Engineer: The target is a histidine kinase from Nitrobacteraceae, possibly just one domain: MIVGRPISEICRELAISAQASHQTVLAQILRMASLEAAQSGVRYHDGDSSIQDRLVGTWDWDIANDRVYADSKFARLFGVNADLASRGTPLQDWLDAIHPDDIDDVTAAINRSLTTGQVFSREYRVVSHGDTHWVYARGKCTLDSSGKAVRFPGAIVDITREKIDDHHFSIVPT

The starting design is an 80-residue minibinder: PSRMDRILEIVERSDLEEEQKEAFRELKEVFKRLAREYGIDSEVLDNIMGYFKIFIFGTPPDESVSGIRALVRALREAYP

A model of the two together, with the target as the first chain:
């Protein structure tokens, strides 16, 4: 007897239910979990664009044309013009916002994902409007039959509060 | 300490509400049981645990608790 439904199916069904109940952040996290459990090619891509105004932002990089599409909340976080973000803008415009101490690590991780198809998963700092924000970004590119990356969708979350708790505050109880 | 243990420790040492920490402990317990008893790939479970760390920090307490517990409940039902 087969015991337990695949975790990927459980997460996918919960994501649909969460979406129907307008829990858009939960739905995105459950979609990411479903993809992780499936171990298949990345099928994380933009959901319904009408719900992109949520805490978890999404991107989709059209690698061949070098255009990154992102919602206005995501663009504001990176200090990228919202009009450019809606029409797609080169990856470099987004990299320019990454903290100088983090850019080499992030670039190396992007390149590893492009060449191997491995999941991109990084926490890094974004500097915009005079402020520094910690983000967690996760995505997985799609390779063509020759192994060349063609799309790179993903999701990003502002984790500044978590970083304050983790590094400067959370290890010293009051 | 396992990667799940380290992820939970970050949550435990934070300013999150106690009920949020309880929900996260429940998720860790279920994931550890899935790996031990059902042979679910622990790397997959570790990655999912990391996503829910991001979720719990970025989401209001009542929504994060209910979302985590919905997953816990579904997993307990599917893997009794």

How does it sit?

Analyst: All structures and binding effects here are computed, not measured. Binder helix 3 lays Val44, Ile48, Tyr51, Phe52 and Phe55 along a mostly nonpolar helical surface, target Val25 to Ala37. Binder Asn47 and Tyr51 hydrogen-bond to target Glu36, while binder Ala78 and Tyr79 hold the backbone near the target's N-terminus.

Engineer: What does G67Q do?

Analyst: It ranks far worse. Gly67 in binder helix 4 just grazes target Leu26, and the mutant cannot be placed reliably. Glutamine may be too bulky for that gap. The starting sequence remains the working design.

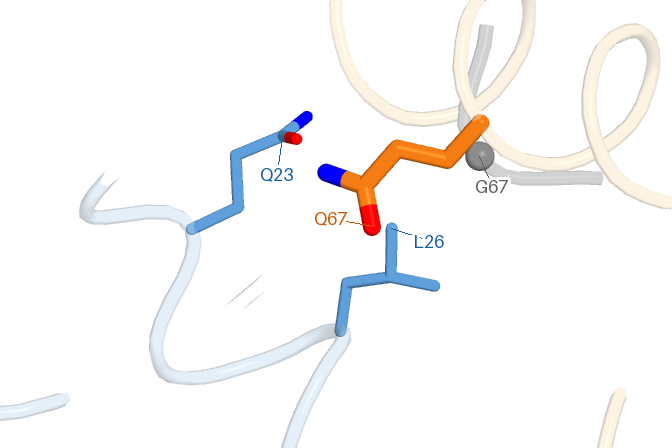
G67Q near target Gln23 and Leu26, with the old residue gray, the new orange and the target blue. In every panel, a dashed line is a polar contact in that particular model; the discussion ignores those that don't recur across predictions.

Engineer: And D15G, F52Y and A70L together?

Analyst: Predicted binding is stronger, and this becomes the working design. Binder loop residue Asp15 has no lasting contact, whereas the Gly15 backbone hydrogen-bonds to target Thr142. In helix 4, Leu70 rests against target Leu14, which alanine hardly reaches. Tyr52 keeps target Ile29 but loses Leu30. This design alone cannot apportion the credit.

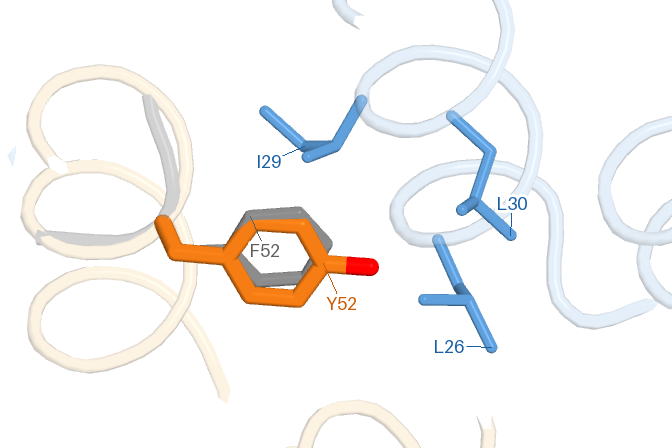
F52Y beside target Leu26, Ile29 and Leu30.

Engineer: How about F55I?

Analyst: It is predicted to weaken binding, so Phe55 stays. Isoleucine meets the same target residues, Val25, Leu26 and Ile29, while neighbouring contacts rearrange. A smaller, branched side chain may cover this patch less well than a ring.

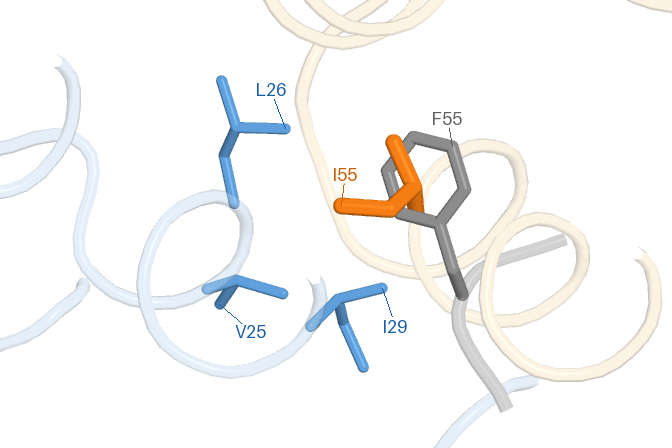
F55I with target Val25, Leu26 and Ile29.

Engineer: What comes of F55Y, F57L and L70R?

Analyst: That design ranks far worse and is set aside, with no dependable binding arrangement. In the working design, Phe55 covers its nonpolar patch, Phe57 in helix 3 meets target Thr58, Pro153 and Gly154, and Leu70 meets target Leu14. Putting a charge beside that leucine could be costly, but the mutations are not separated.

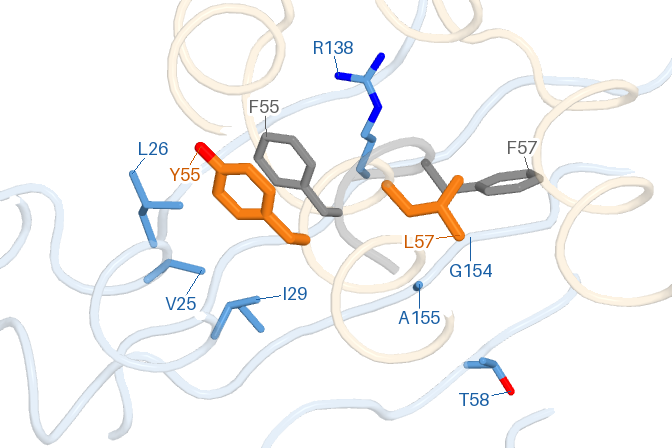
F57L and F55Y amid target Val25, Leu26, Ile29, Thr58 and Gly154.

Engineer: What about L16N, L34Y and P80W?

Analyst: Predicted binding is much weaker, so none is kept. Beforehand, binder loop residue Leu16 lies against target Pro153, Leu34 in helix 2 brushes target Ile7, and terminal Pro80 has no consistent partner. The mutant's placement is too uncertain to reveal a cause.

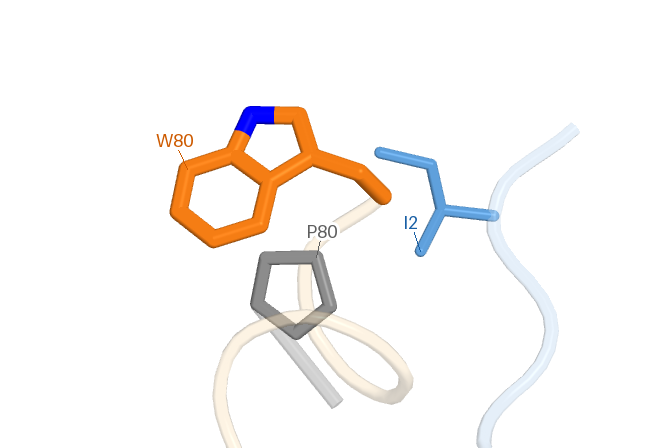
P80W near target Ile2.

Engineer: How does Y51W fare?

Analyst: It ranks worse, and Tyr51 stays. Tryptophan keeps the hydrogen bond to target Glu36 and still meets Ile29 and Met32, but trades target Ala33 and Gln52 for Arg138, Gly139 and Gly154. The binder shifts, separating its Val44 and Ile48 from Glu36 and bringing its Arg3 near the likewise positive Arg138. The larger ring seems to disturb how helix 3 sits.

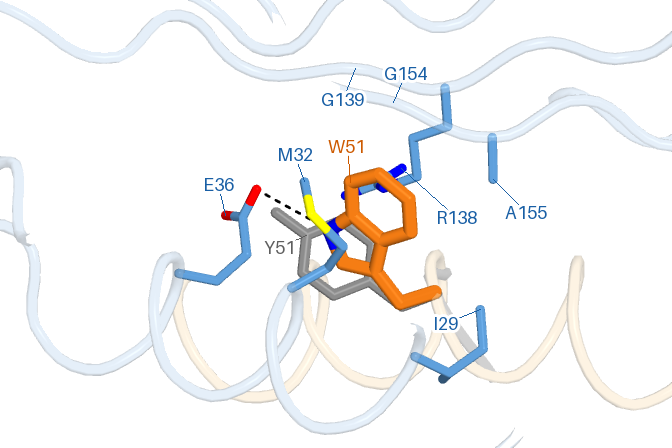
Y51W among target Ile29, Met32, Glu36 and Arg138.

Engineer: And G15P, F55V and Y79W?

Analyst: Together they are predicted to be strongly deleterious and are dropped. With no credible complex, I can only infer why. Proline could disrupt Gly15's backbone bond to target Thr142, and valine offers less nonpolar surface than Phe55. Tryptophan could upset the hydrogen bonds from binder loop residue Tyr79 to the backbone of target Gly4 and Arg5.

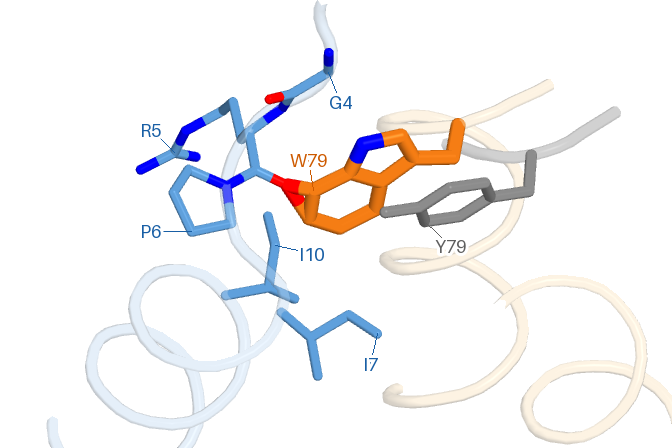
Y79W beside target Gly4, Arg5, Pro6 and Ile7.

Engineer: What happens with K53M, F55Y and G58Y?

Analyst: The design ranks about the same and is not adopted. All three lie in helix 3. Met53 keeps lysine's contact with target Thr58 and adds Ala155, while Tyr55 retains phenylalanine's partners. Where Gly58 only skims the target, Tyr58 meets Val25, Arg138 and Pro173, its backbone hydrogen-bonding to Arg138. However, the binder shifts and Phe57 loses its contacts, so gains and losses may cancel.

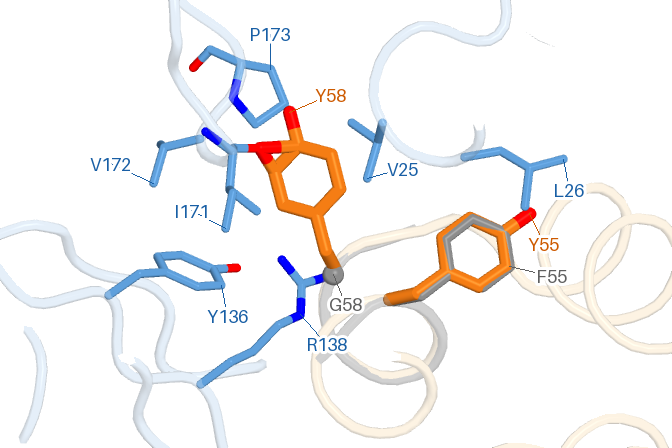
G58Y and F55Y with target Val25, Leu26, Arg138 and Pro173.

Engineer: What does N47Y change?

Analyst: It is predicted to be neutral, so Asn47 stays. Tyrosine still touches target Glu36 and also reaches Arg54, but asparagine's hydrogen bond disappears, as does binder Tyr51's packing against Glu36. That looks like an even trade.

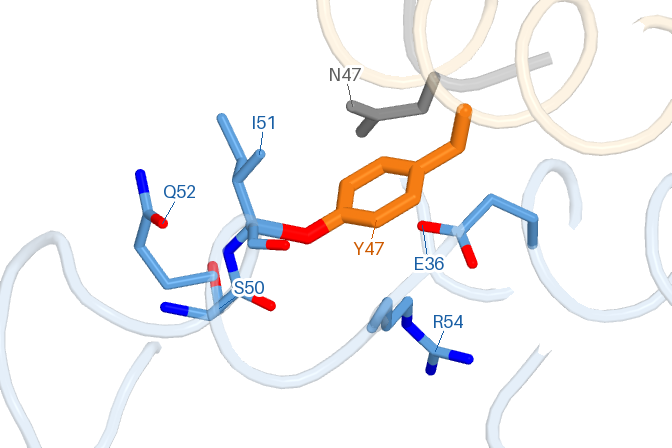
N47Y near target Glu36 and Arg54.

Engineer: And R3S?

Analyst: Predicted binding is essentially unchanged, and Arg3 stays. Neither residue at this helix 1 position engages the target consistently. Binder Phe57 slips away from target Thr58 at no apparent cost.

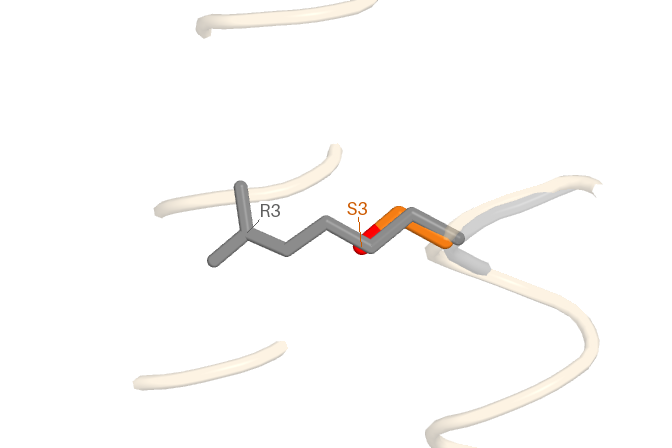
R3S, with no target residue near enough to draw.

Engineer: How about I48P, F57V and E63I?

Analyst: This design is predicted to bind far more weakly and is discarded, lacking any trustworthy fit. Ile48 ordinarily meets target Ala33 and Glu36, and proline there probably distorts helix 3. But Phe57's ring is removed too, and Glu63 in helix 4, though without a regular target partner, loses its charge, so the cause stays open.

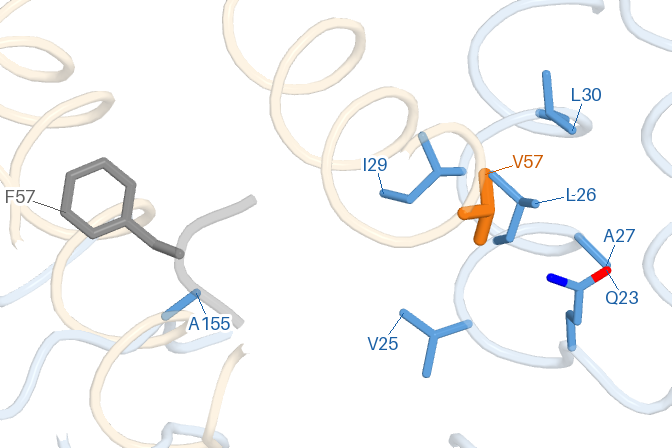
F57V with target Val25, Leu26, Ile29 and Ala155.

Engineer: What about F57N alone?

Analyst: It ranks about level with the working design, which stays. Asparagine gives up target Thr58, Pro153 and Gly154, but the binder shifts, bringing its Tyr51 to target Val56 and Ala155, and its Ile54 to Ala155. These contacts may compensate, suggesting that the ring is dispensable.

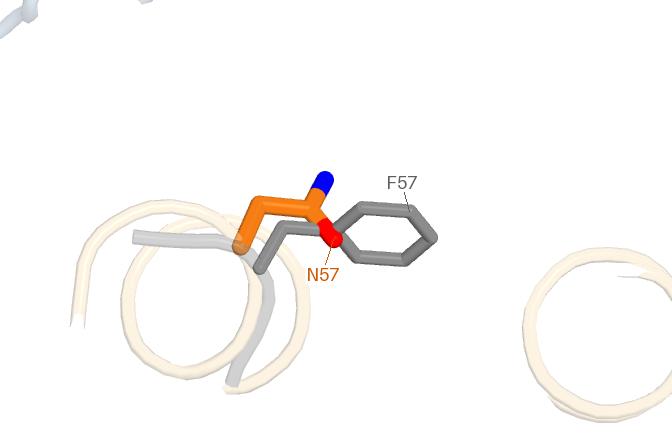
F57N, with no target residue within drawing range.

Engineer: And R3Y, Y52I and L71H?

Analyst: They are predicted to weaken binding greatly and are not kept. In the working design, Arg3 has no settled partner, Tyr52 meets target Ile29, and Leu71 in helix 4 lightly touches target Cys11 and Leu14. Losing the ring at 52 or adding polarity at 71 might hurt, but the mutant's position is too doubtful to tell.

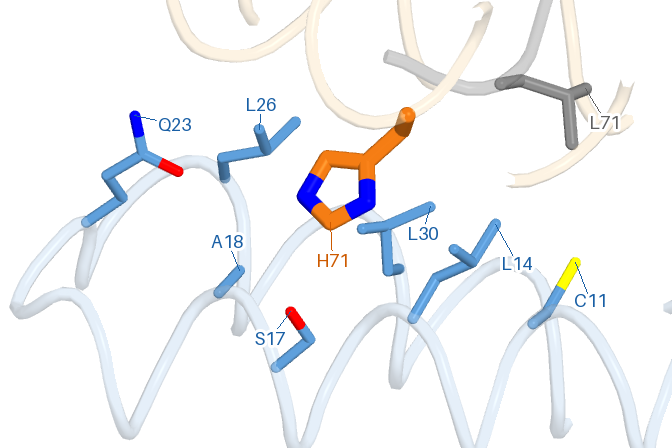
L71H near target Cys11, Leu14 and Leu30.

Engineer: What does Y52F do?

Analyst: It is predicted to bind more tightly and becomes the working design. Phenylalanine keeps target Ile29 and regains Leu30, suggesting that a hydroxyl suits this nonpolar spot poorly. The earlier gain therefore probably comes from D15G, A70L or both, despite F52Y.

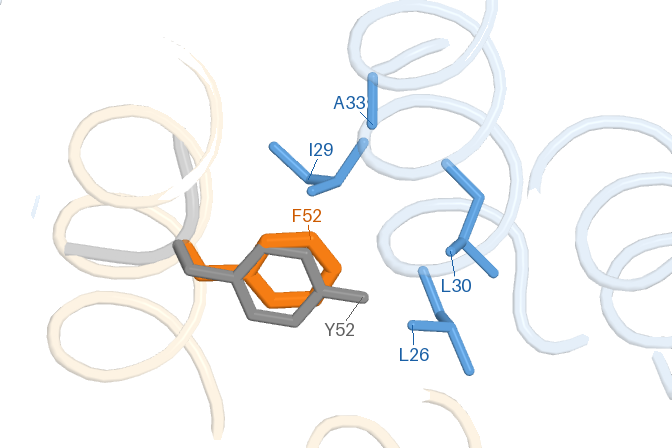
Y52F beside target Leu26, Ile29, Leu30 and Ala33.

Engineer: How does K53A fare?

Analyst: It ranks better and is carried forward. In the preceding working design, Lys53 hydrogen-bonds to target Thr58 and forms a salt bridge with Asp71, whereas alanine merely brushes target Ala155. Those local losses do not explain the gain. Removing the long side chain may let the binder settle differently: it shifts, its Arg3 hydrogen-bonds to the backbone of target Val56, and its Ile10 and Val44 reach target Thr58 and Ser40 respectively, although Ile54 and Phe55 shed some contacts.

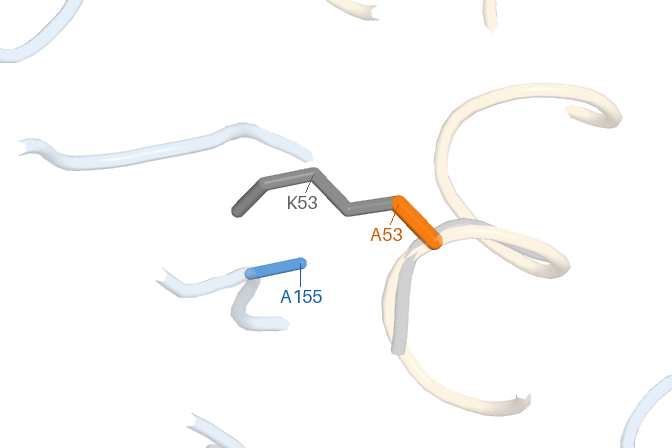
K53A near target Ala155.

Engineer: Which design is best overall?

Analyst: The one carrying D15G, K53A and A70L, which ranks far better than the start and has a confidently predicted interface: PSRMDRILEIVERSGLEEEQKEAFRELKEVFKRLAREYGIDSEVLDNIMGYFAIFIFGTPPDESVSGIRLLVRALREAYP

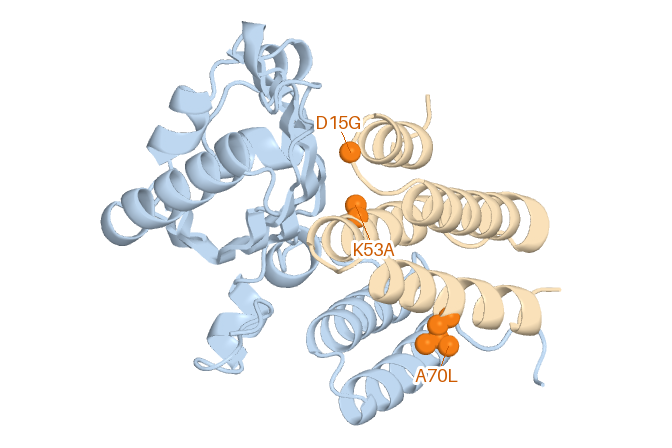
The final complex, with the target pale blue, the binder pale orange and side chains that differ from the start as orange spheres.

Engineer: So what does this target want from a binder?

Analyst: The predictions favor a nonpolar helix face against target Leu26, Ile29, Leu30 and Ala33, built from binder Ile48, Tyr51, Phe52 and Phe55, with hydrogen bonds to target Glu36. They prefer tyrosine to tryptophan at 51, phenylalanine to tyrosine at 52, and a ring to isoleucine at 55. Small alanine is preferred to lysine at 53, beside the stretch where binder Ile54 and backbone groups engage the target's strands around Arg138.

At the edges, they favor binder Gly15 and Leu70 as a pair, near target Thr142 and Leu14, with binder Tyr79 still holding the target's N-terminal backbone. Binder positions 3, 47 and 57 each tolerate a substitution. The predictions argue against glutamine at 67 and, less certainly because other mutations accompany them, against proline within helix 3 or charged and polar side chains facing target Leu14.